The target was a Peptidase A2 domain-containing protein from Archaea.

Target sequence: MGRIYRAVEISGNGGKEIAVAIVDTGADKTVISQTLANKIKTEMYGTFYAVCASQTMLKGRYADVVITEIRSKKQTKMPVGVSDVPFDTDDIDDDGIDVILEKNLKFNK

Starting nanobody, numbered sequentially along the chain: QLQLVESGGGLVQAGGSMRLSCAASRNTVDYLMGWHRQAPGKQRELVAKIIYELINYADSVKGRFTISRDNTKNTVYLQMNSLKVEDTAVYYCAAFDLDRVRTYWGQGTQVTVSS

Folding the sequences together gives this model.
Amino acid sequence: MGRIYRAVEISGNGGKEIAVAIVDTGADKTVISQTLANKIKTEMYGTFYAVCASQTMLKGRYADVVITEIRSKKQTKMPVGVSDVPFDTDDIDDDGIDVILEKNLKFNK
Amino acid sequence: QLQLVESGGGLVQAGGSMRLSCAASRNTVDYLMGWHRQAPGKQRELVAKIIYELINYADSVKGRFTISRDNTKNTVYLQMNSLKVEDTAVYYCAAFDLDRVRTYWGQGTQVTVSS
């Protein structure tokens, strides 16, 4: 099926970053890249595991962030996974998708 | 098909200023627009990006460079102040179309900063 992308702003303790996110209908958890986490200077904790639509296993640590969907300006504060490895989903370009959004993520006003 | 044309590059002395322009062939108000640069022997790096009112800068240029846009002219600008020799690079305009999932690149414009 066609891929869905969103422009989001991810906010952490030490910064905010504009990112392009893919909406993954098979993902149970929202995940950001290590590169993005480093830019927003998040504090990491715990251990997460997730399976994406490609059946790829992602693992890493959690971080608390605020995600703003840029077009609607709606936000949600939530834990996200910070992946230990780059996202390698066989995407068409190397544009650096830095966020995988879980299915049906709801944003507050 | 979206076309992007950069202009405004050239030779400038360190400490000087320069403004780059990126003219788009059609409306890019909903695109993630950005400036990238590639110095000789280095990988291309993001300099600044803008979507709607939101802006990000690379740490190396924060406080010296300003990205802006004029939607009536379909143009994105990069104002570069306090230029340093390490800012020497080819500067590229990029536009990411979220709906078609496609990045468009300009041809690049050379910026050379002399000491």

All structures and binding outcomes below were predicted by computer, and none was measured.

## Round 1: K49I

The swap K49I replaced a lysine in the binder's CDR2. In the starting design, which served as the first baseline, Lys49 formed a salt bridge with target Glu17, hydrogen-bonded to the backbone of target Ile18 and lay against that residue. The change was predicted to be severely harmful and was dropped. The variant could not be placed reliably on the target, so its contacts were unknown. Isoleucine has neither a charge nor a side-chain donor, and the loss of these polar anchors was the likely cause.

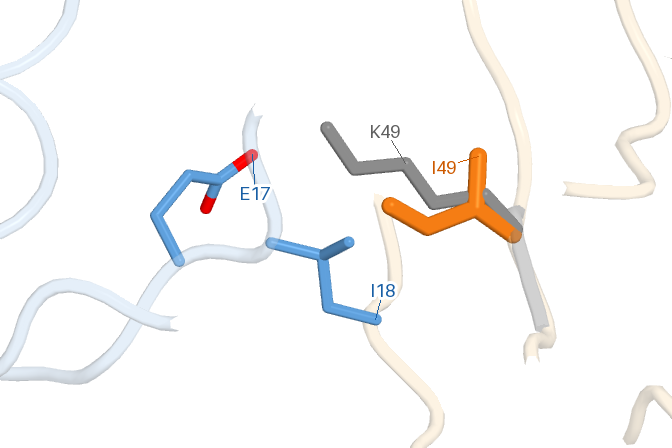
K49I laid onto the earlier design's pose, with the old side chain in gray, the new one in orange and target Glu17 and Ile18 in blue. Only one of the repeated predictions is pictured each time, with dashes for its possible hydrogen bonds; the description keeps to bonds found in a majority of the models.

## Round 2: N56R

Binder Asn56, also in CDR2, rested against target Glu17 and Ile18 and hydrogen-bonded to the Ile18 backbone. Exchanging it for arginine, N56R, was predicted to do great harm, and the baseline stood. No dependable binding arrangement emerged. Arginine could in principle pair with Glu17, but its long, bulky side chain probably could not reproduce the close fit of a small amide against the target strand.

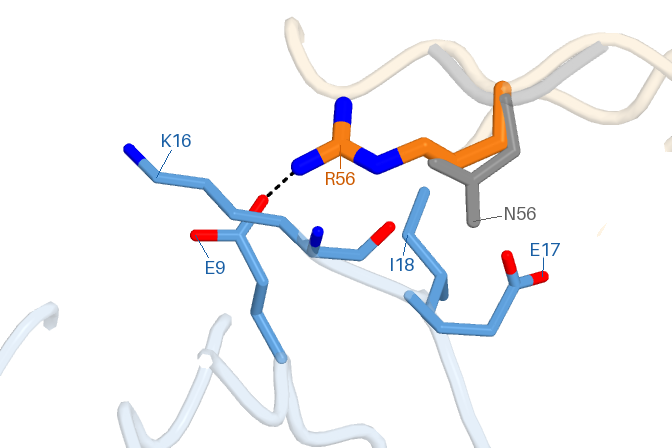
N56R beside target Glu9, Lys16, Glu17 and Ile18.

## Round 3: N56D

N56D put a carboxylate of similar size in place of the amide that met target Glu17 and Ile18. The prediction was strongly harmful, so Asn56 stayed. Again there was no trustworthy model of the complex to inspect. Aspartate cannot donate a side-chain hydrogen bond and would bring a negative charge close to Glu17, either of which might explain the result.

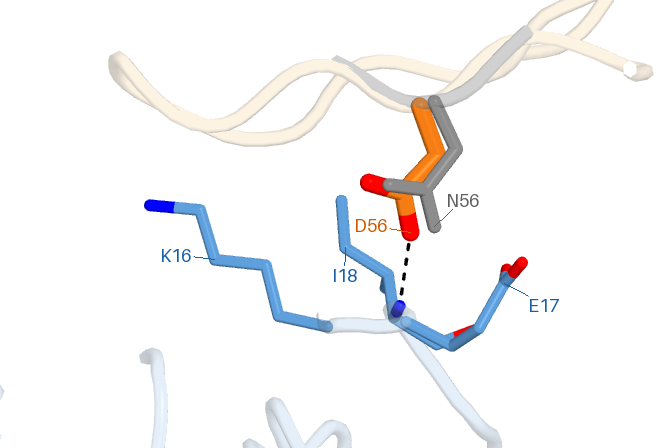
N56D with target Lys16, Glu17 and Ile18.

## Round 4: V101G

In the binder's CDR3, V101G removed a side chain that leaned on target Tyr5. This swap was predicted to be helpful, and the variant became the baseline. Gly101 only grazed Tyr5, while binder Phe96 now reached that ring. Contacts from binder Leu54 to target Glu9 and from binder Leu98 to target Val20 were lost. Glycine may have given the loop the room or flexibility to seat Phe96 against Tyr5, an aromatic pairing apparently worth more than what was given up.

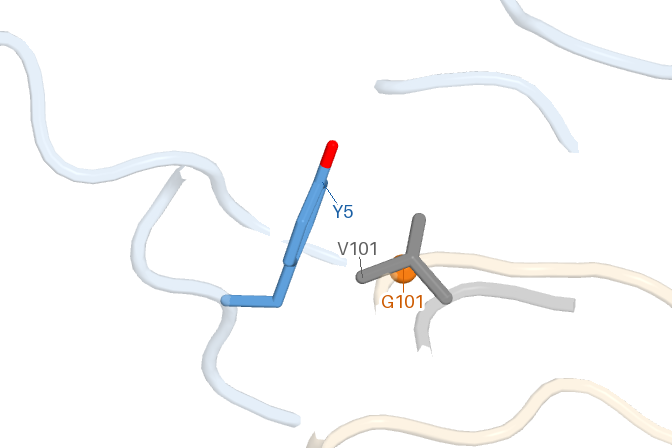
V101G next to target Tyr5.

## Round 5: F96M

Binder Phe96 in CDR3 now touched target Tyr5 and Val20, and F96M exchanged its ring for a flexible hydrophobic chain. Predicted to be harmful, the swap was not kept. Met96 retained both partners and also reached target Ile92, so the list of contacts did not explain the decline. A flat, rigid ring may simply have fitted Tyr5 and Val20 more closely.

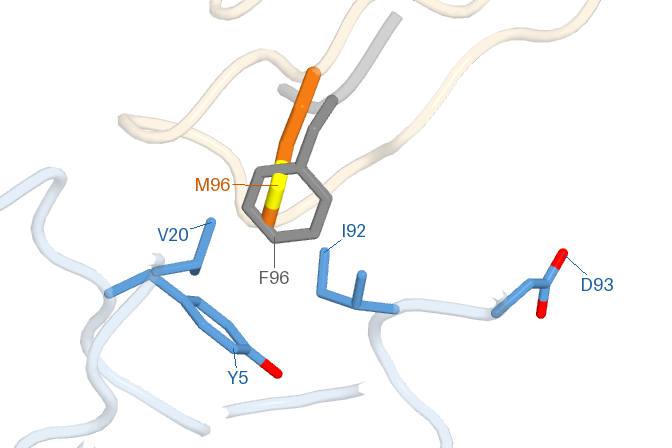
F96M among target Tyr5, Val20, Ile92 and Asp93.

## Round 6: L54Y

L54Y placed a tyrosine in CDR2, where binder Leu54 lay against target Ile18 and Ile70. The prediction rated it helpful, and it joined V101G in the baseline. Tyr54 kept the isoleucine contacts and extended to target Glu9, while the neighboring binder Glu53 gained a salt bridge with target Lys73. The larger ring probably covered this partly hydrophobic surface more fully, although its contribution could not be separated from that of the new ion pair.

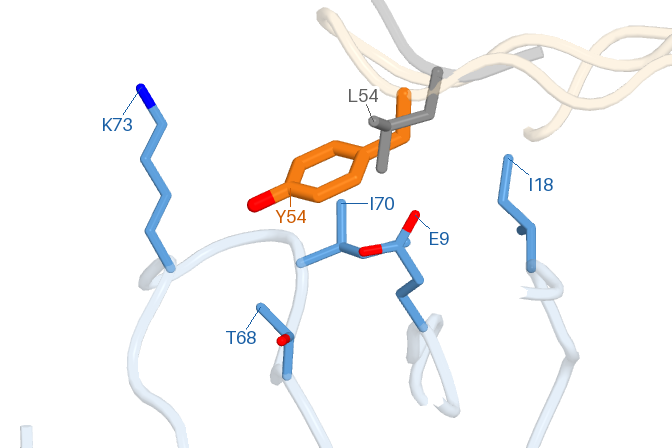
L54Y with target Glu9, Ile18, Thr68, Ile70 and Lys73.

## Round 7: Y52D

The ring of binder Tyr52 in CDR2 sat against the target loop residues Ile70 and Arg71. Its replacement by aspartate, Y52D, was predicted to be harmless but brought no gain, and the baseline kept tyrosine. Asp52 still touched Ile70, gave up Arg71 and formed a salt bridge with target Lys73. The charge pairing may have roughly offset the lost packing.

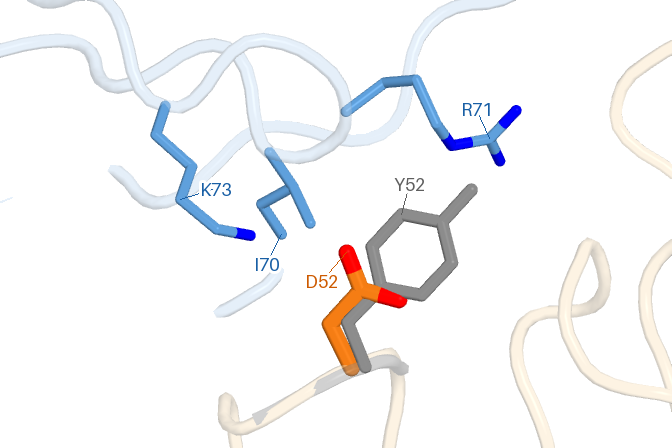
Y52D near target Ile70, Arg71 and Lys73.

## Round 8: N56T

In the current baseline, binder Asn56 hydrogen-bonded to the backbones of target Lys16 and Ile18 and contacted Glu17 and Ile18. N56T substituted a short, branched hydroxyl side chain. A harmful effect was predicted, and the swap was set aside. Thr56 stayed against Glu17 and Ile18 and hydrogen-bonded to Glu17, but the bonds to the Lys16 and Ile18 backbones were gone. This suggested that the geometry of the amide against the strand mattered more than polarity alone.

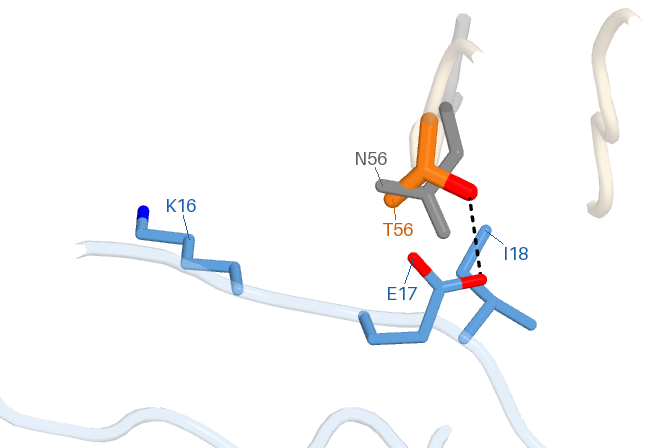
N56T alongside target Lys16, Glu17 and Ile18.

## Round 9: L98F

By this stage binder Leu98 in CDR3 lay across target Tyr5, Arg6, Ala7 and Val20. L98F enlarged it to an aromatic residue. The change was predicted to be helpful and was carried forward with V101G and L54Y. Phe98 touched the same target residues, so no new partner accounted for the gain. Its broad ring plausibly made fuller contact with the strand surface, where the small Ala7 side chain would leave room.

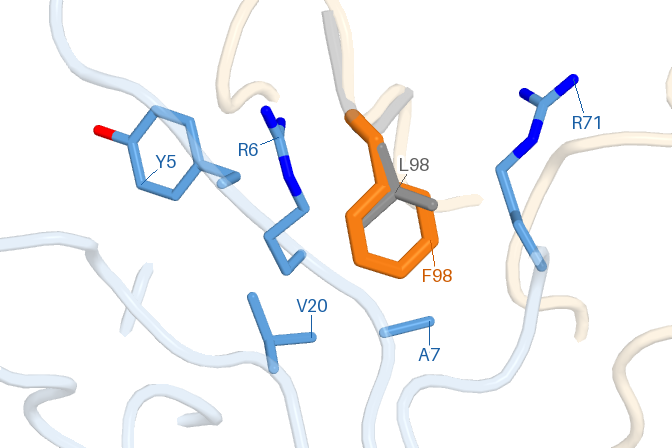
L98F with target Tyr5, Arg6, Ala7, Val20 and Arg71.

## Round 10: Y54F

Y54F removed the hydroxyl from binder Tyr54, which contacted target Glu9, Ile18 and Ile70. In the prediction this was harmless, leaving the design about level with the baseline, and Tyr54 was retained. Phe54 met the same partners. The earlier advantage over leucine therefore seemed to come from the aromatic ring, with little owed to the hydroxyl.

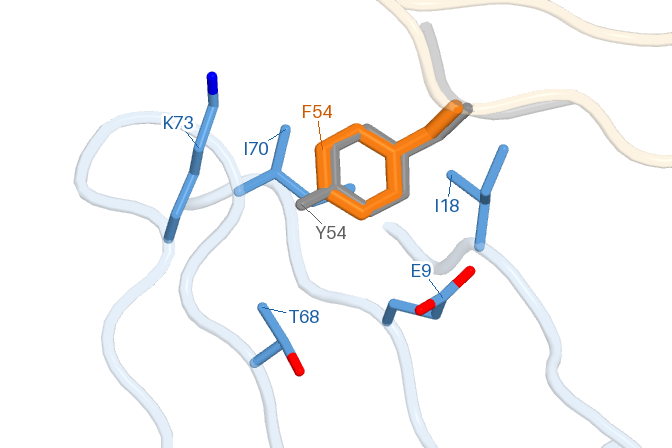
Y54F among target Glu9, Ile18, Thr68, Ile70 and Lys73.

## Round 11: I51L

Binder Ile51 in CDR2 touched target Ile18 and Ile70, and I51L changed its branching without changing its size. The predicted effect was neutral, and the baseline did not change. Leu51 kept Ile70 but no longer reached Ile18. That contact was apparently dispensable, perhaps because other binder residues also covered Ile18.

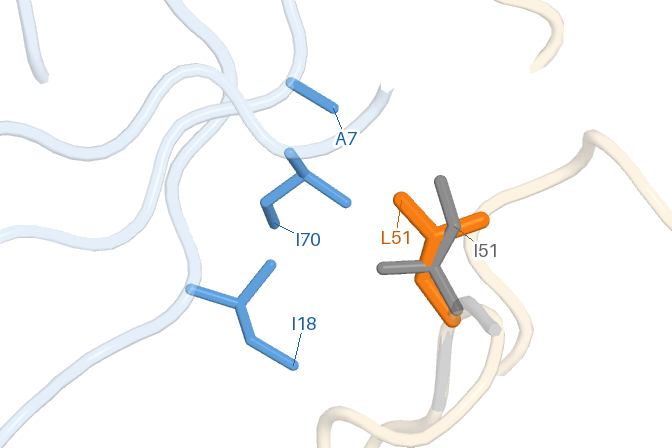
I51L beside target Ala7, Ile18 and Ile70.

## Round 12: G101R

G101R added a long, positively charged side chain to CDR3, where binder Gly101 had only a marginal contact with target Tyr5. It was predicted to be harmful, so glycine remained. Arg101 lay against target Gly2, Arg3 and Tyr5 and hydrogen-bonded to the Arg3 backbone, while Leu32 in the binder's CDR1 lost touch with target Ile18. Since both valine and arginine fared worse than glycine, a side chain here may have disturbed the seating of the binder by more than its own contacts repaid.

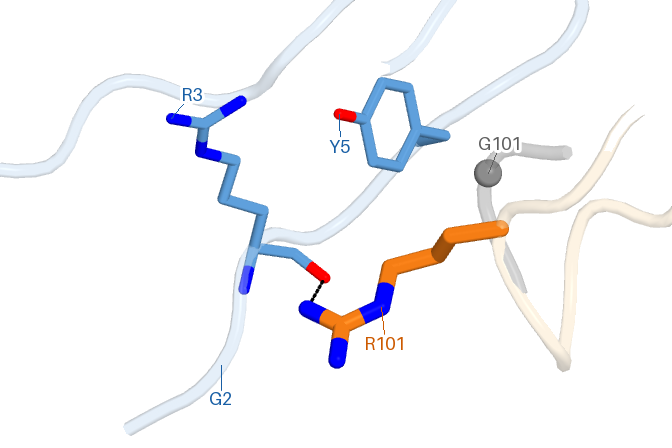
G101R with target Gly2, Arg3 and Tyr5.

## Round 13: F96M

F96M was tried on a baseline that now carried Tyr54 and Phe98, with binder Phe96 still against target Tyr5 and Val20. Once more the prediction was harmful, and phenylalanine was kept. Met96 touched target Tyr5 and Ile92 but not Val20, and a salt bridge gained between binder Asp99 and target Arg71 did not make up the difference. The same result in two backgrounds strengthened the inference that this site preferred a ring.

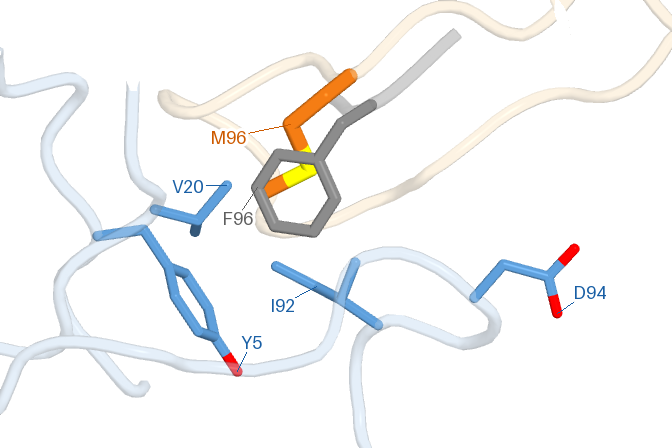
F96M near target Tyr5, Val20, Ile92 and Asp94.

## Round 14: Y52R

With Y52R, arginine took the place of the binder tyrosine that rested on target Ile70 and Arg71. The swap was predicted to be harmless, though no improvement, and was not adopted. Arg52 lost that packing and brought its positive charge close to Arg71, so the contacts did not explain the tolerance. Taken with Y52D, the result suggested that the interface depended little on this side chain.

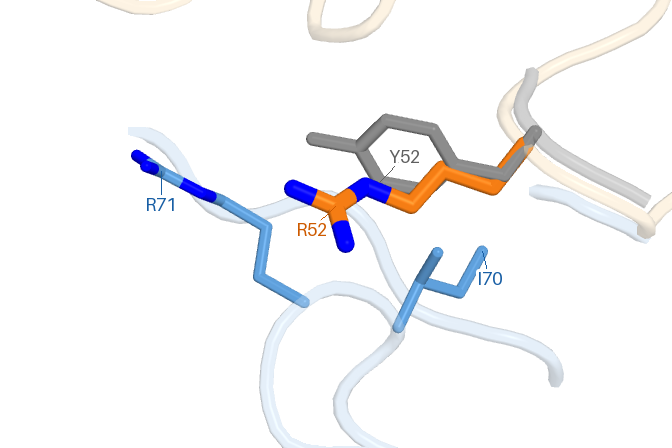
Y52R next to target Ile70 and Arg71.

## Round 15: N56K

N56K introduced lysine where binder Asn56 bonded to the backbones of target Lys16 and Ile18 and lay against Glu17 and Ile18. The outcome was predicted to be harmful, and the baseline held. Lys56 kept the packing and the Lys16 bond and formed a salt bridge with Glu17, but lost the bond to Ile18. Binder Leu32 and Ile51 also parted from Ile18, while binder His36 gained packing and a hydrogen bond with target Asp94. The longer side chain probably shifted the binder away from its fit around Ile18.

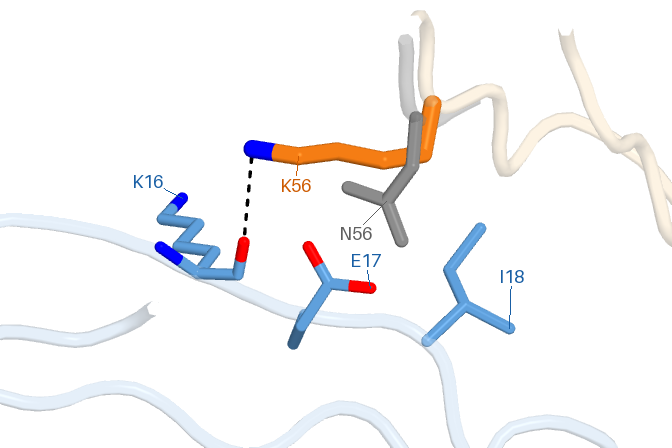
N56K with target Lys16, Glu17 and Ile18.

## Round 16: R100Y

Binder Arg100 in CDR3 only brushed target Tyr5, and R100Y exchanged it for an uncharged aromatic residue. This was predicted to make no appreciable difference, so arginine stayed. Tyr100 was just as peripheral, which probably explained why so large a change in chemistry was tolerated.

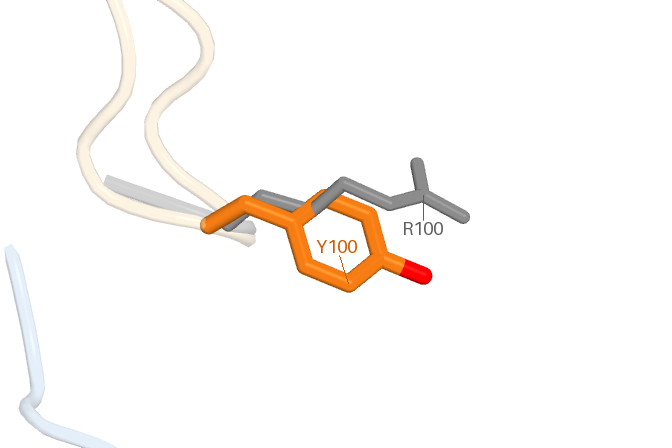
R100Y, with no target residue close enough to be drawn.

## The resulting design

The best design overall was the baseline set in round 9. It carried L54Y, L98F and V101G and was predicted to bind far better than the starting nanobody, with a confidently modelled interface.

Final sequence: QLQLVESGGGLVQAGGSMRLSCAASRNTVDYLMGWHRQAPGKQRELVAKIIYEYINYADSVKGRFTISRDNTKNTVYLQMNSLKVEDTAVYYCAAFDFDRGRTYWGQGTQVTVSS

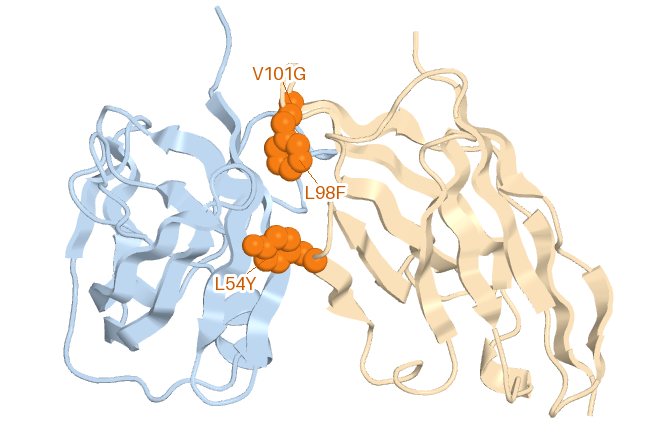
The whole final complex, with the target in pale blue, the binder in pale orange and the side chains that differ from the start as orange spheres.

## What the predictions favored

The predictions favored a binder that held the target strand from Lys16 to Ile18 through precise polar contacts. Binder Lys49 paired with Glu17 and bonded to the Ile18 backbone, and binder Asn56 bonded to the backbones of Lys16 and Ile18. Asparagine was preferred to every alternative tried at position 56.

Around this anchor, aromatic rings were favored on the target's hydrophobic surfaces: tyrosine or phenylalanine at binder position 54 over Ile18 and Ile70, phenylalanine at 96 against Tyr5 and Val20, and phenylalanine at 98 across Tyr5 to Ala7 and Val20. Glycine was the best residue tried at binder position 101. Position 51 accepted either isoleucine or leucine, and positions 52 and 100 tolerated changes of charge. Binder Leu32 on target Ile18 and the salt bridge from binder Glu53 to target Lys73 were part of the final interface, but neither was tested directly.

The changes to avoid, on these predictions, were stripping the charged donor from binder position 49, replacing Asn56 (above all with arginine or aspartate), trading the ring at 96 for a flexible chain and adding bulk at 101. New contacts elsewhere did not compensate when the fit at these positions was disturbed.